Q: The target is 7,8-dihydroneopterin aldolase from a Chitinophagales bacterium, with this sequence: MIIALEGMIFHARIGYYDEEQLLRNKIEVSVEVTIDSNVKEPMDDIDTTINYENVYELIKNIVSEPSKLIESLVKKIILQIASGYPSAKSIKVRVAKINPPLSGQVERVWVKEEWVQGV

The starting nanobody, numbered sequentially along its chain, is: QVQLQESGGGLVQAGGSLRLSCAASGSTSNILNMGWYRQAPGKQRELVAAILAKTFPIYANSVKGRFTISRDNAANTVYLQMNSLKPEDTAVYYCNVVTQVGGLKIDTYWGQGTQVTVSS

A: Every structure here is a prediction, and each verdict on binding is computed from those structures rather than measured.

Q: What does Leu104Asn do in the binder's CDR3?

A: Predicted affinity decreases. Leu104 lies against the target's Lys75, Ile78 and Leu79 on a helix and Glu113 on a strand. Asparagine keeps the backbone hydrogen bond to target Trp115 and adds a bond to Glu113, but gives up the packing. The polar gain apparently cannot repay the lost nonpolar contact.

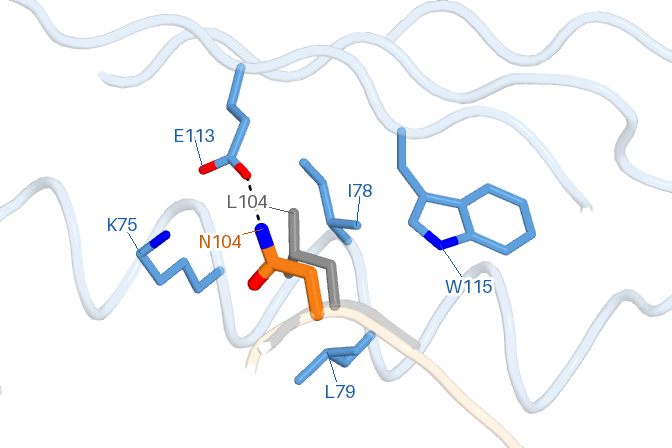
Leu104Asn beside target Lys75, Ile78, Leu79, Glu113 and Trp115, with the old side chain gray, the new one orange and target residues blue. These views use one predicted model apiece and draw its polar contacts as dashes; the text counts only contacts that most of the models share.

Q: And Leu32Asp, in CDR1?

A: This lowers predicted affinity. Leu32 rests on the target's Leu79 and Ser83 and makes a backbone hydrogen bond to Gln80, while aspartate only grazes Gln80. Neighboring binder Asn33 also loses its bond to the Ser83 backbone. A short, charged side chain seems a poor match for this helix surface.

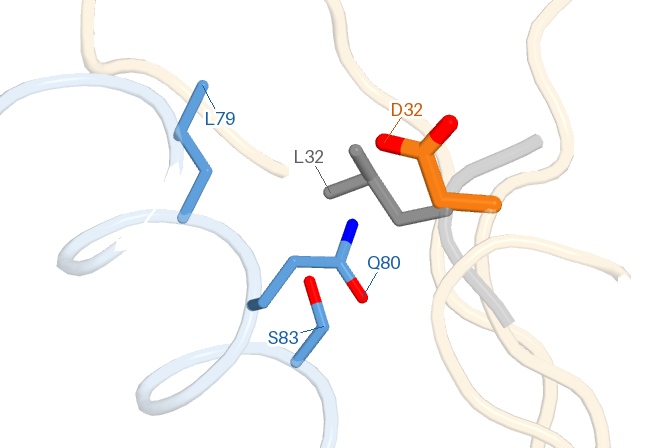
Leu32Asp with target Leu79, Gln80 and Ser83.

Q: What happens with Ala53Asn in CDR2?

A: Predicted affinity increases, and this becomes the running best. Alanine already touches target Gln80 and bonds to it through the backbone. Asparagine preserves both interactions, packs against target Ile62, and hydrogen bonds to the target's Asn61, Glu65 and Lys76. An amide can both donate and accept hydrogen bonds, which probably suits this mixed set of polar partners.

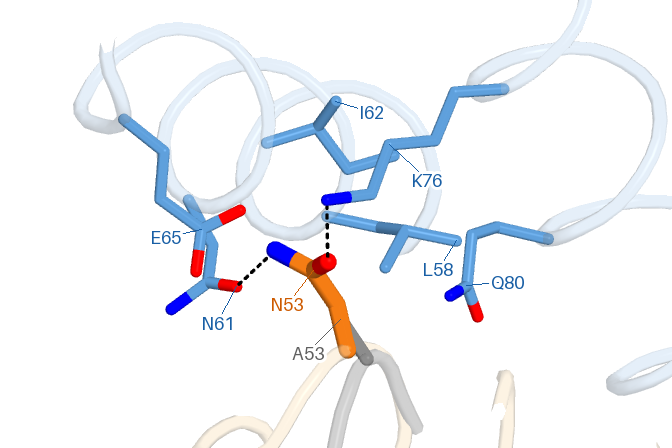
Ala53Asn among target Asn61, Ile62, Glu65, Lys76 and Gln80.

Q: With Asn53 in place, how does Gln100Glu in CDR3 fare?

A: Predicted affinity is essentially unchanged, so Gln100 stays. Both side chains lean on target Leu79. They are nearly the same shape, and the added charge finds no partner.

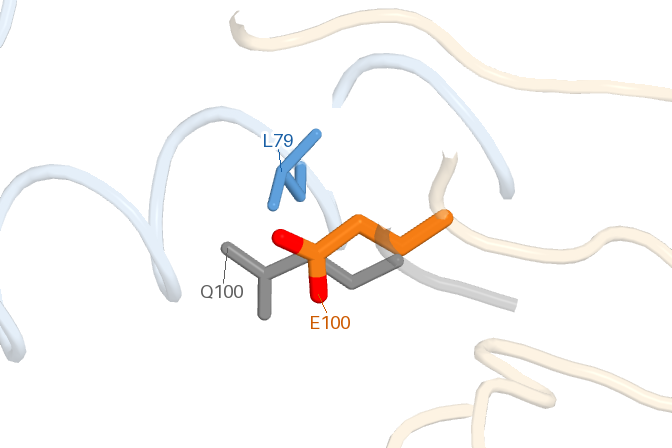
Gln100Glu next to target Leu79.

Q: What about Leu32Ser?

A: The step decreases predicted affinity. In the running best, Leu32 packs against target Leu79 and Gln80 and has its backbone bond to Gln80. Serine loses these and merely brushes Gln80 and Ser83. Since serine is neutral, charge alone is unlikely to explain the aspartate result.

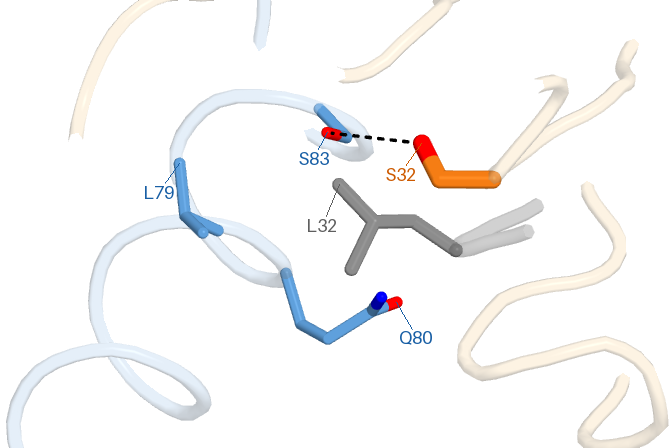
Leu32Ser with target Leu79, Gln80 and Ser83.

Q: How does Leu104Thr compare?

A: Predicted affinity falls. Leucine spans the target's Lys75, Ile78, Leu79, Glu113 and Trp115, whereas threonine makes only glancing contact with Ile78, Leu79 and Trp115. As with asparagine, a smaller, more polar residue seems unable to fill the space between helix and strand.

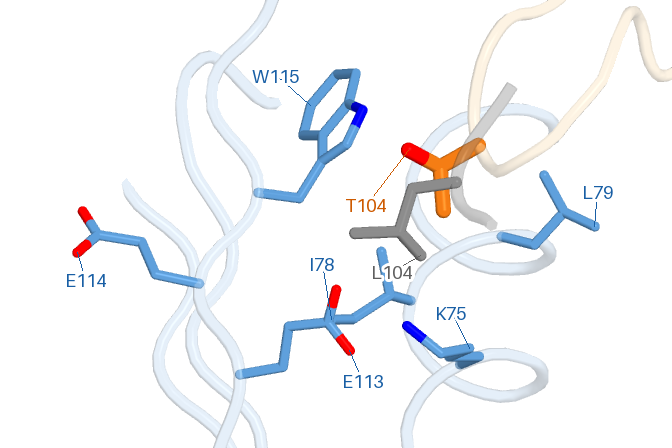
Leu104Thr near target Lys75, Ile78, Leu79, Glu113 and Trp115.

Q: What comes of Tyr59Glu in CDR2?

A: There is no real change in predicted affinity, and Tyr59 is retained. Tyrosine hardly reaches target Thr48, and glutamate only skims Asp47 and Thr48. This position on the rim apparently contributes little either way.

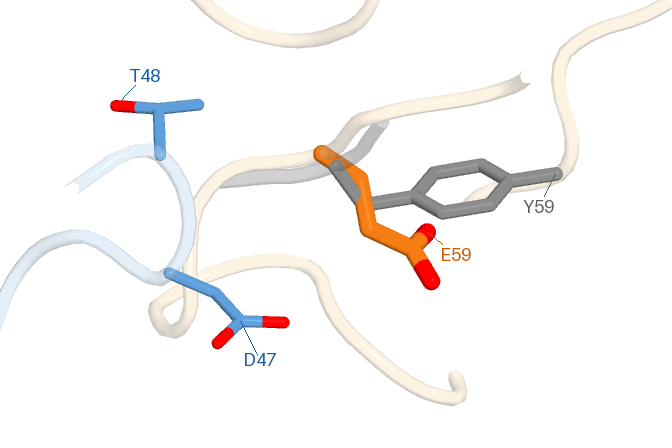
Tyr59Glu near target Asp47 and Thr48.

Q: And Phe56Asp, in the same loop?

A: Predicted affinity decreases. The phenylalanine ring covers the target's Glu57, Leu58 and Asn61 along a helix, but aspartate scarcely touches Asn61. The binder shifts, and its Leu32 and Asn33 lose hydrogen bonds to target Gln80 and Ser83, respectively. Removing a broad nonpolar surface is the likely cause, perhaps compounded by a negative charge near Glu57.

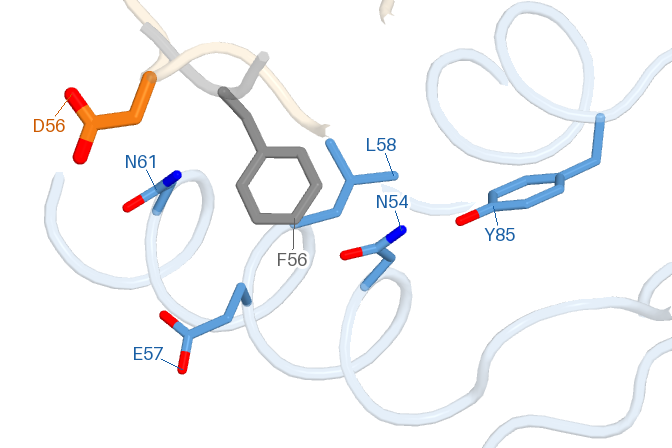
Phe56Asp with target Glu57, Leu58 and Asn61.

Q: What does Leu32Phe do?

A: It brings a large decrease in predicted affinity. Phenylalanine still packs against target Leu79 and Gln80 and also reaches Ser83, but the backbone bond to Gln80 disappears. The contacts do not readily explain so large a drop. Being nonpolar is apparently not enough here, and leucine's shape may matter.

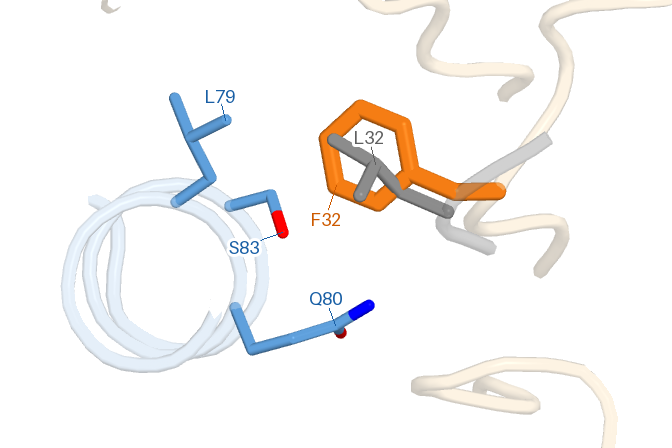
Leu32Phe with target Leu79, Gln80 and Ser83.

Q: What about Leu52Val + Phe56Met, both in CDR2?

A: Predicted affinity holds about level, and neither mutation is kept. Val52 retains leucine's contact with target Leu58 but loses Gly84. Met56 covers the target's Glu57, Leu58 and Asn61 just as phenylalanine does. This suggests that a flexible nonpolar chain can stand in for the ring, at least alongside Val52.

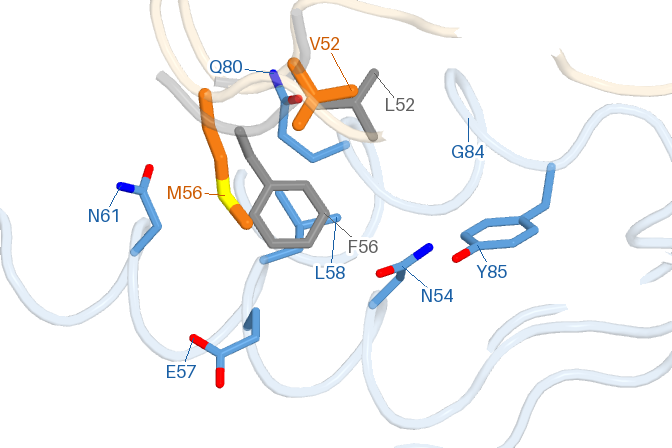
Leu52Val + Phe56Met near target Glu57, Leu58, Asn61 and Gly84.

Q: How does Gln100Pro turn out?

A: It leaves predicted affinity much the same, so the running best stands. Proline gives up most of glutamine's contact with target Leu79, while binder Ile106 gains contact with target Ser83. Together with the glutamate result, this suggests that position 100 is tolerant.

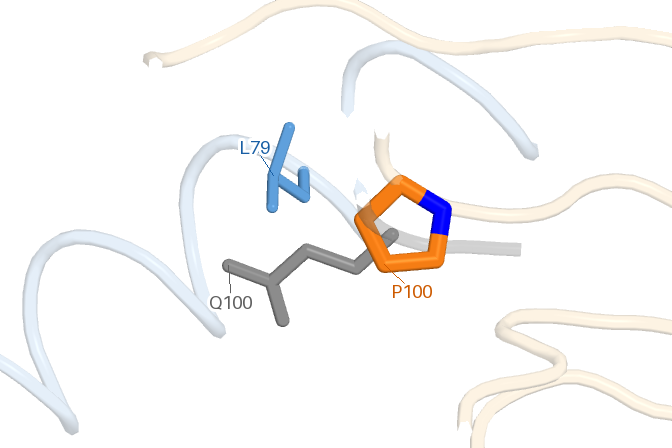
Gln100Pro next to target Leu79.

Q: What is the effect of Phe56Tyr + Leu104His?

A: Predicted affinity decreases sharply. The modelled binder has no reliable placement, so there are no new contacts to interpret. Both mutations add polarity at packing sites: Phe56 on target Glu57, Leu58 and Asn61, and Leu104 between the target's Leu79 helix and Trp115 strand. Their separate effects cannot be told apart.

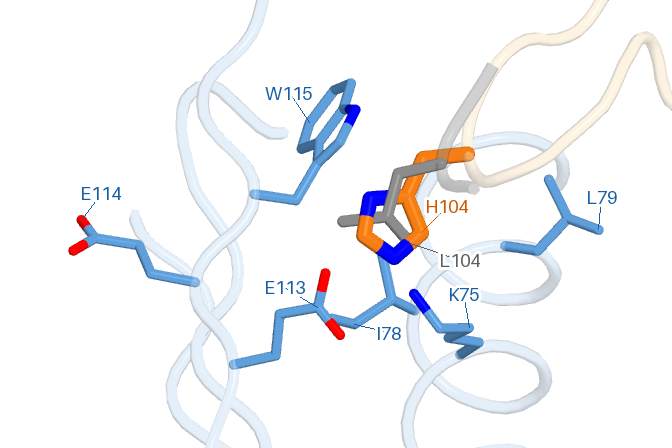
Leu104His with target Lys75, Ile78, Leu79, Glu113 and Trp115.

Q: And Leu52Trp?

A: Predicted affinity barely moves, and Leu52 stays. Tryptophan keeps the contacts with target Leu58 and Gly84 and extends to Asn54 and Tyr85. Meanwhile, binder Phe56 loses contact with target Asn61, and binder Leu104 with target Ile78. There seems to be room for bulk, though the gains and losses may cancel.

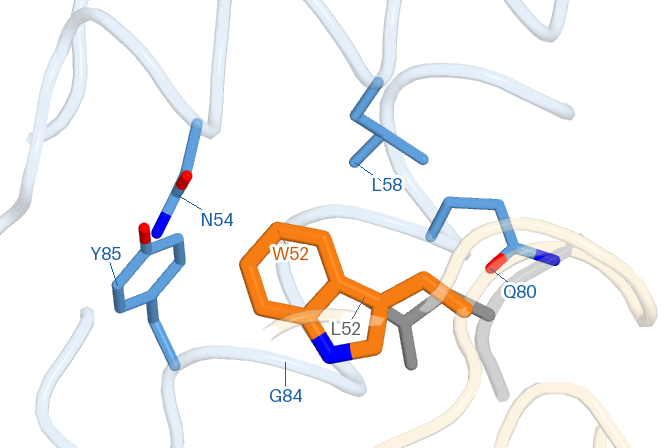
Leu52Trp among target Asn54, Leu58, Gly84 and Tyr85.

Q: What happens with Asn53Ser + Thr55Trp in CDR2?

A: The pair decreases predicted affinity. Ser53 keeps the bond to target Asn61 and the backbone bond to Gln80, but loses asparagine's bonds to Glu65 and Lys76 and its packing against Ile62 and Gln80. Trp55 trades threonine's hydrogen bond to target Asn61 for a faint contact with Glu65. The thinner polar network probably explains the decrease, though neither mutation is isolated.

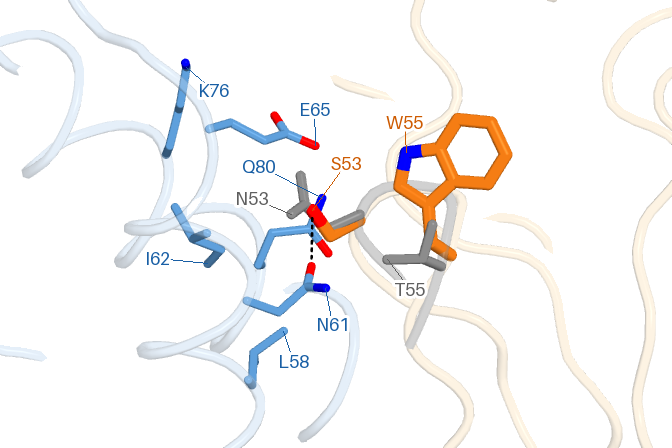
Asn53Ser + Thr55Trp near target Asn61, Ile62, Glu65, Lys76 and Gln80.

Q: What about Asn30Asp + Thr99Ala, in CDR1 and CDR3?

A: Predicted affinity increases, and both mutations join the running best. Neither position touches the target consistently, before or after, and binder Leu104 even loses contact with target Ile78. The contacts do not explain the gain. An effect on loop shape or overall charge is possible, and neither mutation can be credited alone.

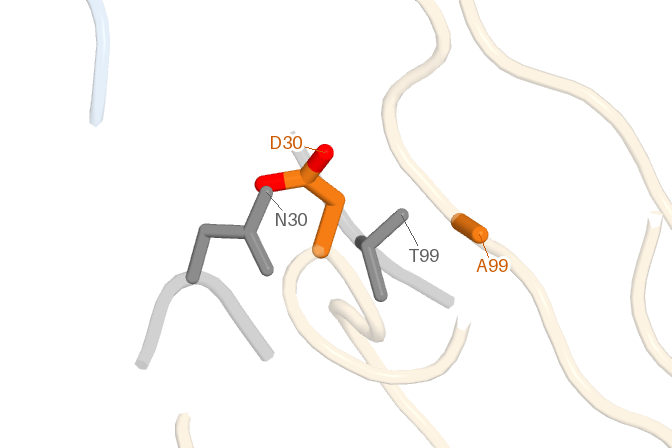
Asn30Asp + Thr99Ala, with no target residue close enough to be drawn.

Q: On that background, what does Leu32Gln do?

A: Predicted affinity drops steeply. Glutamine still touches target Leu79, but loses leucine's packing on Ser83 and the backbone bond to Gln80. Aspartate, serine and phenylalanine also lose that bond, so leucine may seat CDR1 in the position needed to form it.

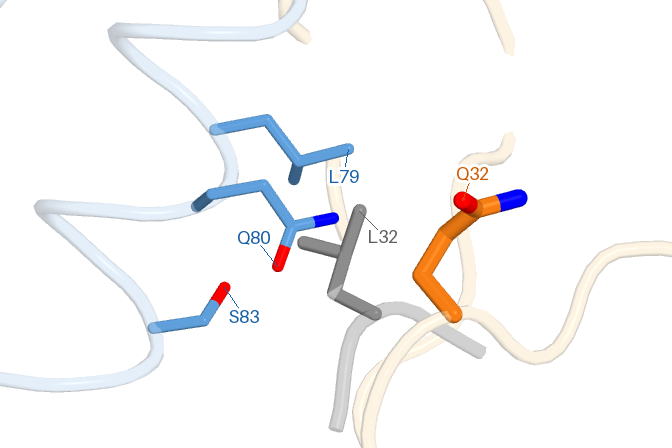
Leu32Gln with target Leu79, Gln80 and Ser83.

Q: How does Ile58Met in CDR2 fare?

A: It increases predicted affinity and is carried forward. Isoleucine has no lasting contact with the target, whereas methionine packs against Tyr85 in a target loop. Its longer, unbranched chain probably supplies the reach, and sulfur sits well against aromatic rings. The binder's framework Asn61 also gains a hydrogen bond to target Asp47.

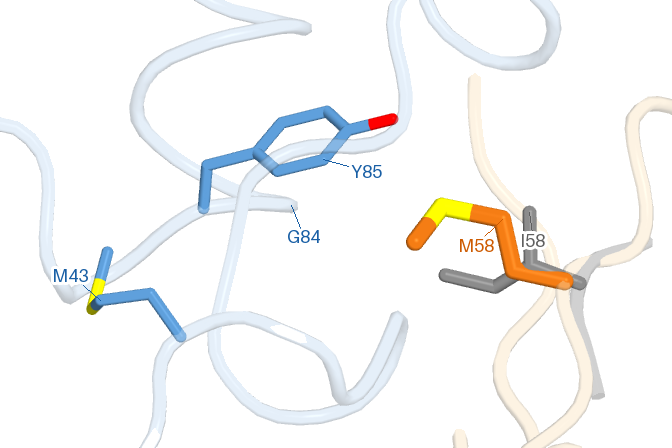
Ile58Met near target Met43, Gly84 and Tyr85.

Q: And Met58Ser + Val98Leu, in CDR2 and CDR3?

A: The result is a large decrease in predicted affinity. Ser58 exchanges the packing on target Tyr85 for a hydrogen bond to the Gly84 backbone. Leu98 contacts target Leu79, whereas valine sits on Ser83. The binder moves, and its Leu32 loses its hold on target Leu79 and Gln80. The larger residue at 98 may displace CDR1, but the loss of methionine could also be responsible.

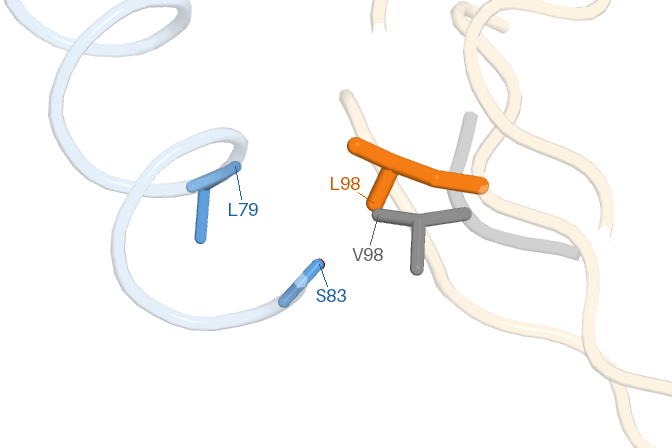
Val98Leu with target Leu79 and Ser83, the old binder laid onto the new pose.

Q: Which design is best overall?

A: The one carrying Asn30Asp + Ala53Asn + Ile58Met + Thr99Ala. Its predicted affinity is far higher than that of the starting nanobody, and its interface is modelled with confidence. Its sequence is: QVQLQESGGGLVQAGGSLRLSCAASGSTSDILNMGWYRQAPGKQRELVAAILNKTFPMYANSVKGRFTISRDNAANTVYLQMNSLKPEDTAVYYCNVVAQVGGLKIDTYWGQGTQVTVSS

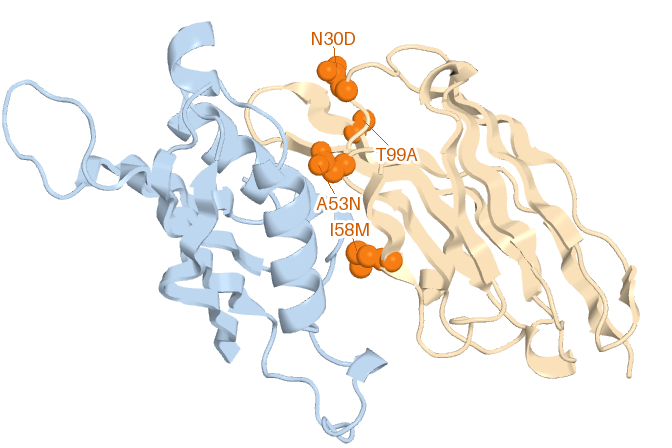
The whole final complex, with the target pale blue, the binder pale orange and side chains that differ from the start as orange spheres.

Q: What does this target want from a binder?

A: The predictions favor nonpolar side chains of the right shape on the target's helices, with a polar network beside them. Binder position 32 does best as leucine, against target Leu79, Gln80 and Ser83. Position 104 also favors leucine, between the target's Leu79 helix and Trp115 strand. Position 56 suits phenylalanine, or possibly methionine, over target Glu57, Leu58 and Asn61.

Asparagine is favored at binder position 53, where it bonds to target Asn61 and Lys76 in the final model, and methionine at 58, where it reaches target Tyr85. Binder Asn33, Thr55, Val98 and Ile106 support the modelled interface, though none is varied alone. Asp30 and Ala99 are favored as a pair, for unclear reasons. Positions 52, 59 and 100 tolerate the substitutions tried, without benefit.

The predictions argue against small polar or charged residues at the binder's main packing sites, and against phenylalanine or glutamine at 32. They also disfavor trading established packing for a new hydrogen bond.